# A minibinder for the DUF1499 domain-containing protein

A phenylalanine sits next to a leucine in a loop of the target, a DUF1499 domain-containing protein. Nearby lie a second phenylalanine, another loop and a helix bearing a lysine. All structures and binding outcomes here are computed predictions, and none comes from an assay.

Target sequence: MVFWWLAQRSSTARPTLGLKYGWLLPCPDSPNCVSSHANPNDKTHYLPPIAFTDEPEKVWERLQKLLKSFPDATIVESKNNYLRAEFRSKLFGFVDDVEFLLDRDDKVIHFRSASRVGHSDLGANRKRIEMIRATLSQSDDF

Starting binder sequence: DPDEINLEDPDAPFQKIEDEAEGMTPDEAIDRYEALAEKAEEAGVPEDFLEDYYAFIEQGEEALQ

Modelled complex:
Amino acid sequence: MVFWWLAQRSSTARPTLGLKYGWLLPCPDSPNCVSSHANPNDKTHYLPPIAFTDEPEKVWERLQKLLKSFPDATIVESKNNYLRAEFRSKLFGFVDDVEFLLDRDDKVIHFRSASRVGHSDLGANRKRIEMIRATLSQSDDF
Amino acid sequence: DPDEINLEDPDAPFQKIEDEAEGMTPDEAIDRYEALAEKAEEAGVPEDFLEDYYAFIEQGEEALQ
Repeated sequence: MVFWWLAQRSSTARPTLGLKYGWLLPCPDSPNCVSSHANPNDKTHYLPPIAFTDEPEKVWERLQKLLKSFPDATIVESKNNYLRAEFRSKLFGFVDDVEFLLDRDDKVIHFRSASRVGHSDLGANRKRIEMIRATLSQSDDF
Repeated sequence: DPDEINLEDPDAPFQKIEDEAEGMTPDEAIDRYEALAEKAEEAGVPEDFLEDYYAFIEQGEEALQ
């Protein structure tokens, strides 16, 4: 009963996301979150940032175009160095929040990809980040 | 076989259902997830994976109510 109420509340709530002191928020304890700002020894939540060698503005524009190409994704916040998109599951309407943070000096894109509700995502957030990494790396200038 | 359970990557057939969701009703998806979870159990997939599969199925059923 208590778990049911928590799941229902979370499915309608919009989380407060974004940056705190220039950092993406930490992952919760549940395994349905991956982040490049997580502790590298945290094998559940950590994935390395997306490294690139091309001009940061070009890579950032390609990321935005890629996100716009996904039918299940909507960009809901877009700034000079920060993006947030919502991915909505086709079958059950689950929402995953995916954030990207551009680090121009280190030439990496940091990220946080997390489900709003539930405990298990069957690896969906990790799979999404790795697909984006792979697609961006196929560019001639990546 | 795309639905064959691979002990080195047990989640893959479950992830494929979401990839192939076009034209599938949520109730049909629940049935397929349940069938795969039974196959995974018979194939010897570790219990912590099975717990995640059944938790995910329950989350999906709750979303339909």

Each design mutates the baseline, the best binder so far. The starting binder has no reliably predicted placement on the target, so its residues have no assignable contacts.

## Binder helices 2 and 3 and the loop after helix 1

Pro26Ala replaces a rigid proline in helix 2. When it is applied, predicted contact with the target should weaken. The binder remains unplaced, so no contacts explain the change.

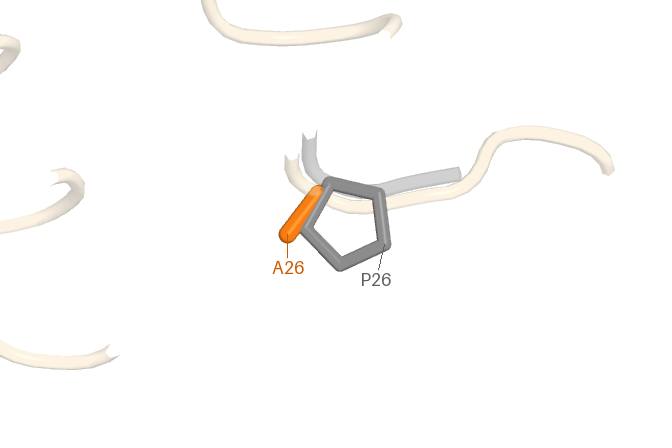
Overlay of Pro26Ala with no target residue in range; close-ups show old side chains in gray, new ones in orange and target residues in blue. The close-ups each come from a single predicted structure, whose polar contacts are dashed; the text goes by what most predictions agree on, which may be fewer bonds.

Ala21Asp puts a negative charge in the loop. The prediction for this mutation against the target is unfavorable, again without a dependable pose.

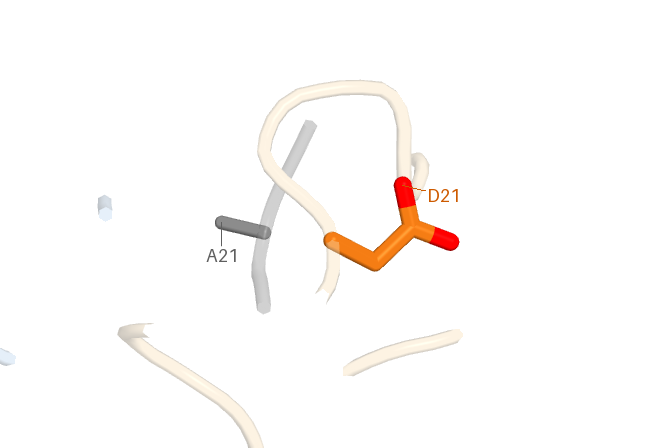
Overlay of Ala21Asp, with no target residue close enough to draw.

Met24Lys swaps a hydrophobic loop residue for a positive one. The expected effect is that binding gets weaker. No interface emerges to interpret.

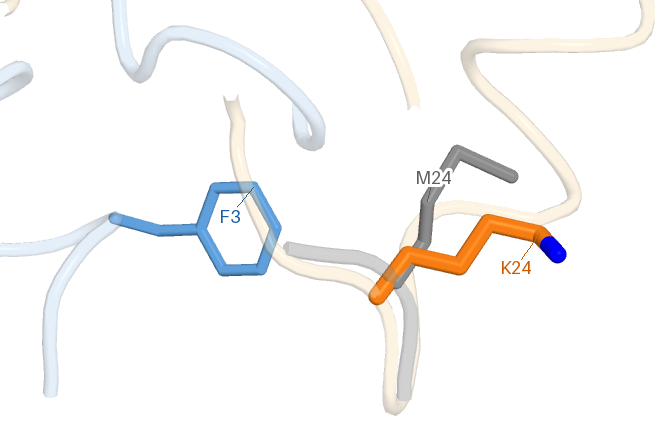
Overlay of Met24Lys with target Phe3.

Ala21Met lengthens the loop side chain, while Phe56Tyr adds a hydroxyl in helix 3. This variant is predicted to bind less avidly than the baseline, and its position stays uncertain.

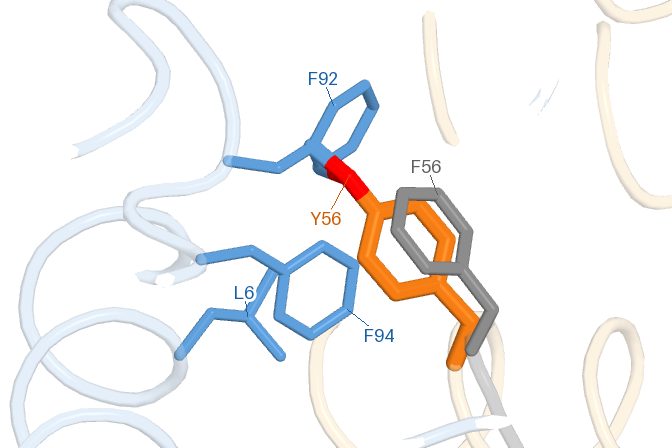
Overlay of Phe56Tyr with target Leu6, Phe92 and Phe94.

Phe14Met removes an aromatic ring from helix 1, and Ala21Leu adds bulk to the loop. With both applied, modelled contact should weaken. The binder still fails to settle.

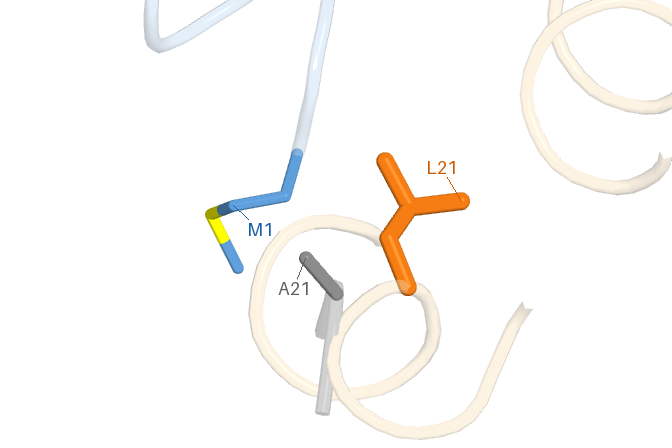
Overlay of Ala21Leu with target Met1.

Pro26Glu adds a charge to helix 2, and Phe56Ala strips the ring from helix 3. The computed verdict is unfavorable, with no trustworthy pose to show why.

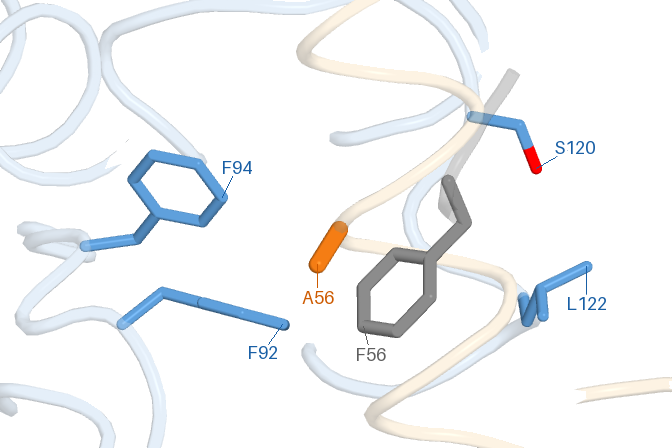
Phe56Ala with target Phe92, Phe94, Ser120 and Leu122.

Met24Ile keeps the loop position hydrophobic but branches it. The predicted effect is that binding gets neither stronger nor weaker. Placement remains unresolved, and the starting binder stays the baseline.

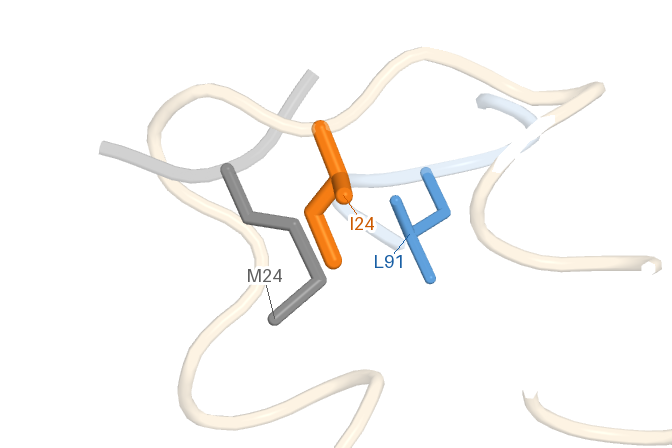
Met24Ile with target Leu91.

Ala29Gly removes a methyl group from helix 2. This variant is expected to bind far more avidly than the baseline, and replaces it. The binder now takes a defined position, with Gly29 just grazing target Leu91. So light a touch does not explain the gain, though losing the methyl may let neighboring side chains close around target Leu91 and Phe92.

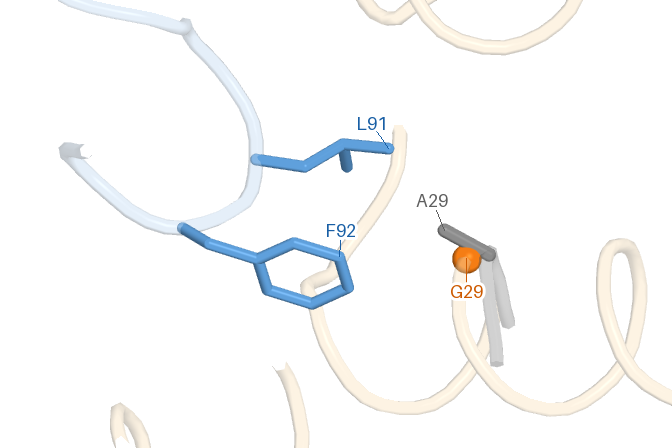
Ala29Gly with target Leu91 and Phe92.

## Around target Leu91, Phe92 and Phe94

Ile30Ala and Tyr33Arg alter helix 2, where Ile30 rests on target Phe92 and Tyr33 lies against both Leu91 and Phe92. When they are applied, predicted contact should weaken sharply. The defined pose disappears. Shrinking one side chain and charging the other probably leaves this hydrophobic patch poorly covered, though their shares cannot be separated.

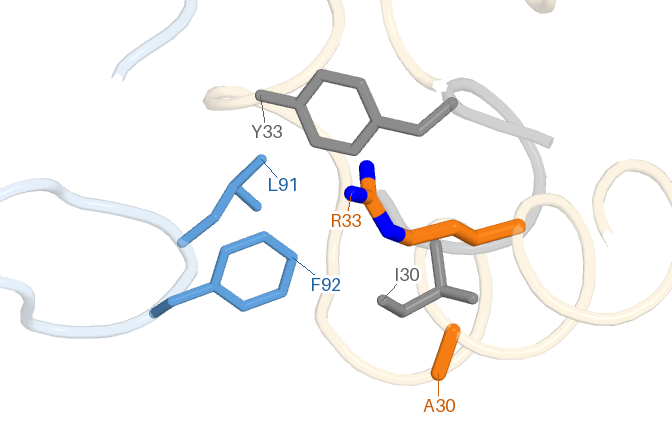
Overlay of Tyr33Arg and Ile30Ala with target Leu91 and Phe92.

Gly60Ser adds a side chain in helix 3, where the glycine skims target Phe92 and Phe94. The prediction is unfavorable. Ser60 presses on Phe92, and binder Glu18 gains a hydrogen bond to target Ser89. However, binder Tyr33 loses target Leu91, binder Phe56 loses Phe94, and binder Gln59 stops packing against Gly118. Even a small side chain here seems to shift the helix out of its close fit.

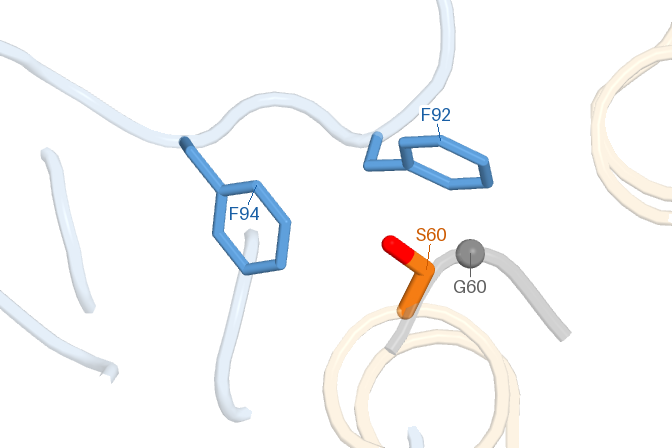
Gly60Ser with target Phe92 and Phe94.

Met24Ile returns with Tyr33Ala; Met24 touches target Leu91, and Tyr33 covers Leu91 and Phe92. The expected effect is that binding gets much weaker. No reliable pose survives. Losing the tyrosine ring is a plausible cause, but Met24Ile was neutral only in an unplaced binder and may contribute here.

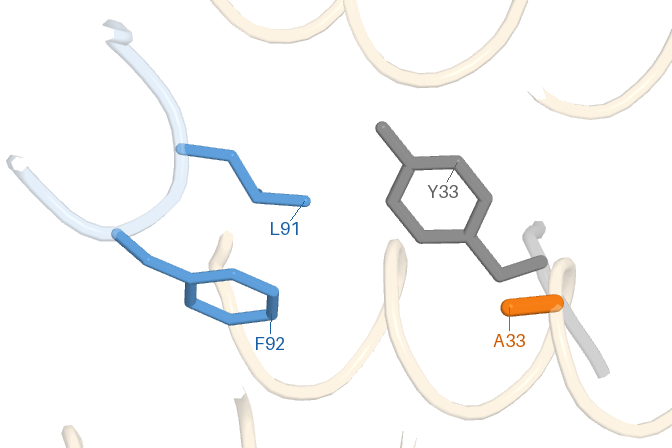
Tyr33Ala with target Leu91 and Phe92.

Gln59Arg and Ala63Val change helix 3. Gln59 lies against target Gly118 and hydrogen-bonds to the His119 backbone, while Ala63 meets Phe94. This variant is predicted to bind less avidly than the baseline. Arg59 contacts Phe94 and Gly118 without the hydrogen bond, and Val63 reaches both Phe92 and Phe94. The added contact may not offset a charge beside an aromatic ring, or valine's poor fit to helices.

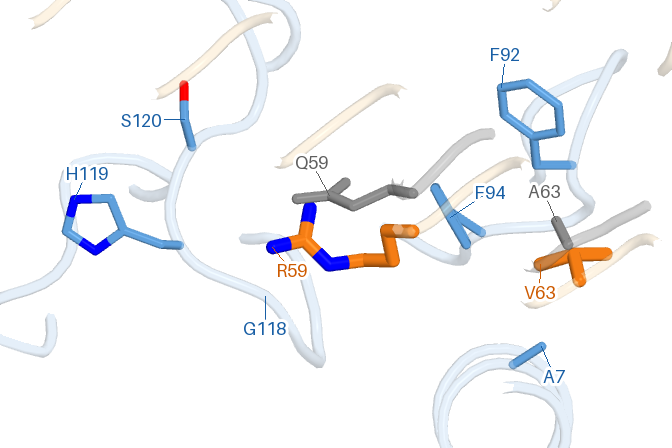
Gln59Arg and Ala63Val with target Phe92, Phe94, Gly118 and His119.

## Binder helix 1 and target Leu122

Gln15Arg and Pro26Leu come together. Gln15 hydrogen-bonds to the target Leu122 backbone and leans on Lys127, while Pro26 sits against Phe92. With both applied, modelled contact should weaken greatly. The binder loses its defined position. Arginine may be repelled by Lys127, and leucine may disturb the fit at Phe92.

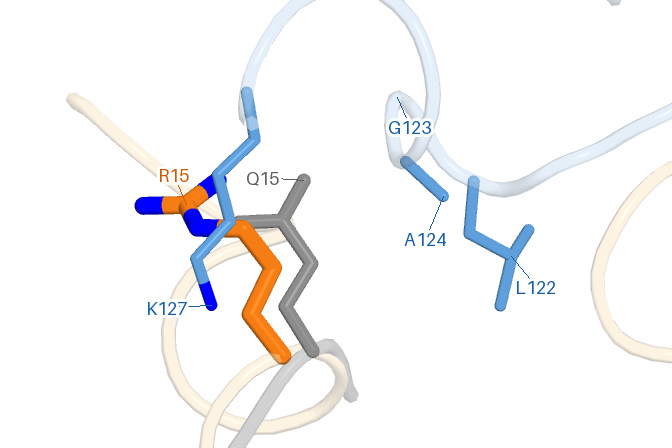
Overlay of Gln15Arg with target Leu122, Gly123, Ala124 and Lys127.

Asp11Asn and Glu62Ile each remove a negative charge. Asp11 touches target Leu122, while Glu62, in helix 3, has no consistent partner. The prediction is favorable, and both mutations enter the baseline. Asn11 still touches Leu122 and Ile62 still lacks a partner, so the contacts leave the gain unexplained. A neutral amide may be easier to bury beside leucine, but neither mutation is tested alone.

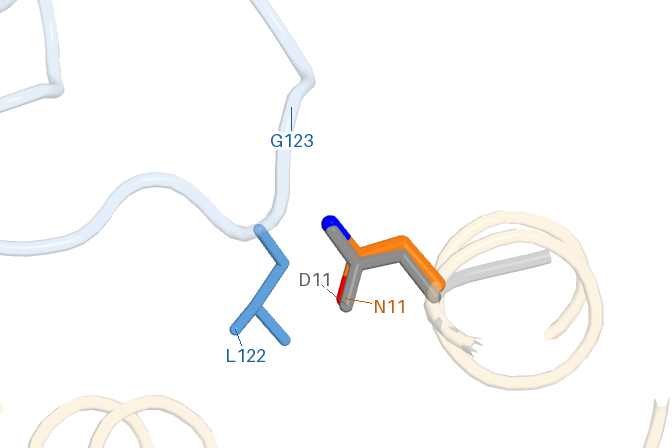
Asp11Asn with target Leu122 and Gly123.

Asn11Tyr and Glu18His bring rings into helix 1. Asn11 meets target Leu122; Glu18 lies along Ser89 and Lys90 and hydrogen-bonds to the Lys90 backbone. The modelled effect is that binding gets far weaker. Placement becomes uncertain again. Histidine may fail to replace the carboxylate as a hydrogen-bond acceptor, or tyrosine may crowd Leu122.

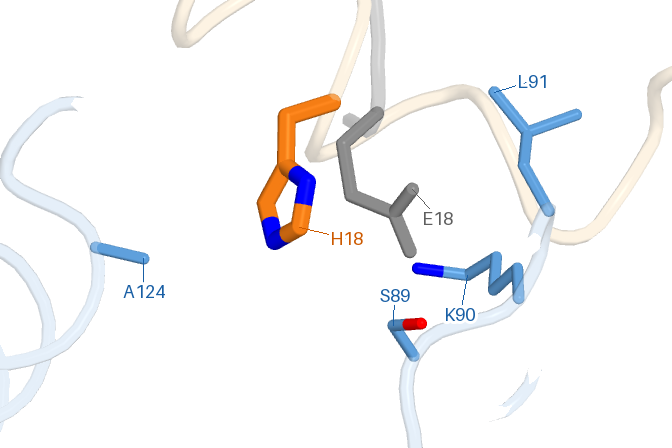
Overlay of Glu18His with target Ser89, Lys90, Leu91 and Ala124.

## Target Phe94 and the Lys90 loop

Gln59Tyr and Ala63Met enlarge two helix 3 residues. In this baseline, Gln59 contacts target Phe94 and Gly118 and hydrogen-bonds to the His119 backbone, while Ala63 only brushes Phe92 and Phe94. The variant is predicted to bind more avidly, and becomes the baseline. Tyr59 keeps Phe94 and Gly118 but gives up the hydrogen bond, and Met63 settles against Phe94. Together, an aromatic ring and a flexible nonpolar chain probably cover Phe94 better. The lost hydrogen bond alone is thus an unlikely explanation for the earlier Arg59 result.

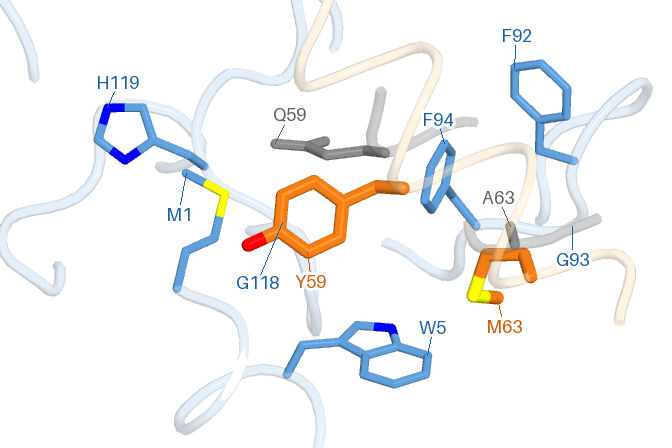
Gln59Tyr and Ala63Met with target Phe92, Phe94, Gly118 and His119.

Ala21Gly removes the methyl group that nestles against target Lys90 and Leu91. When it is applied, predicted contact should weaken sharply. Gly21 makes only glancing contact with either residue, and may also loosen the binder loop. Larger residues here also fared worse in the unplaced binder, so alanine may be about the size this spot accepts.

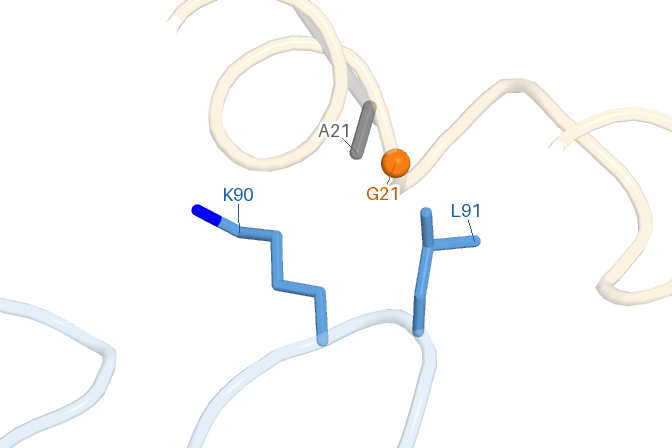
Ala21Gly with target Lys90 and Leu91.

Met63Arg puts a charge where methionine rests on target Phe94. The computed verdict is strongly unfavorable. The binder no longer holds a dependable pose, suggesting that this position needs a nonpolar side chain against the ring.

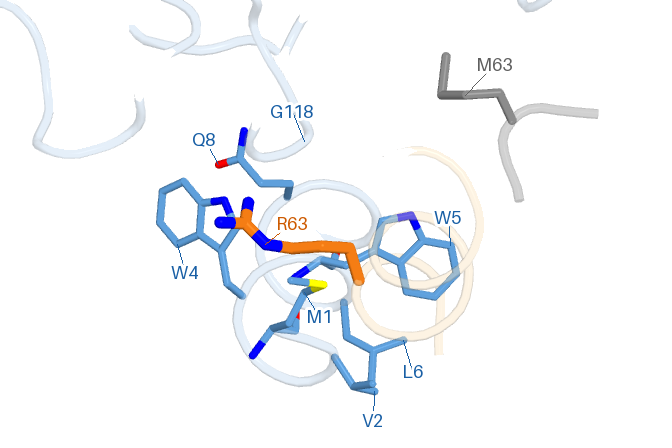
Overlay of Met63Arg with target Met1, Trp4, Trp5 and Gly118.

## The whole interface

The best design carries Asp11Asn, Ala29Gly, Gln59Tyr, Glu62Ile and Ala63Met. It is predicted to bind far better than the starting binder, with a confidently modelled interface.

Final binder sequence: DPDEINLEDPNAPFQKIEDEAEGMTPDEGIDRYEALAEKAEEAGVPEDFLEDYYAFIEYGEIMLQ

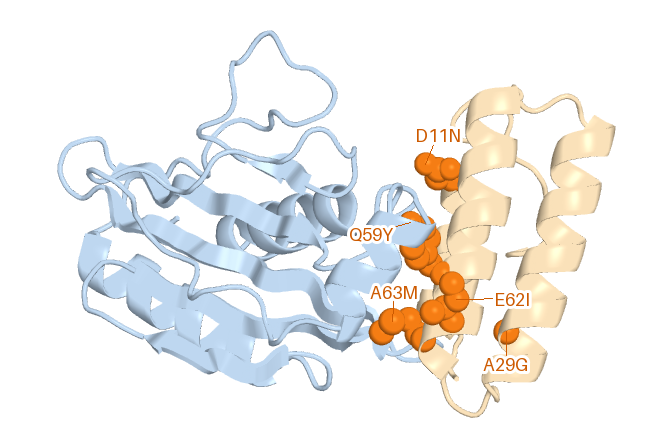
The final complex, with the target in pale blue, the binder in pale orange and side chains that differ from the start as orange spheres.

The predictions favor hydrophobic and aromatic cover for target Leu91, Phe92 and Phe94. Binder Ala21, Met24 and Tyr33 meet Leu91. Binder Ile30, Tyr33, Phe56 and Leu64 surround Phe92, while Phe56, Tyr59 and Met63 cover Phe94. Target Leu122 draws on binder Phe14, Tyr53, Phe56 and the neutral Asn11.

Around this core, the modelled interface uses polar side chains. Binder Gln15 and Glu18 hydrogen-bond to the backbones of target Leu122 and Lys90, respectively, and binder Asp19 forms a salt bridge with target Lys127.

Single mutations give the clearest guidance: the predictions favor glycine at binder positions 29 and 60, alanine at 21, and methionine over arginine at 63. With less certainty, because the mutations came in pairs, they argue against shrinking or charging residues 30 and 33, placing arginine at 15 or 59, and putting rings at 11 and 18.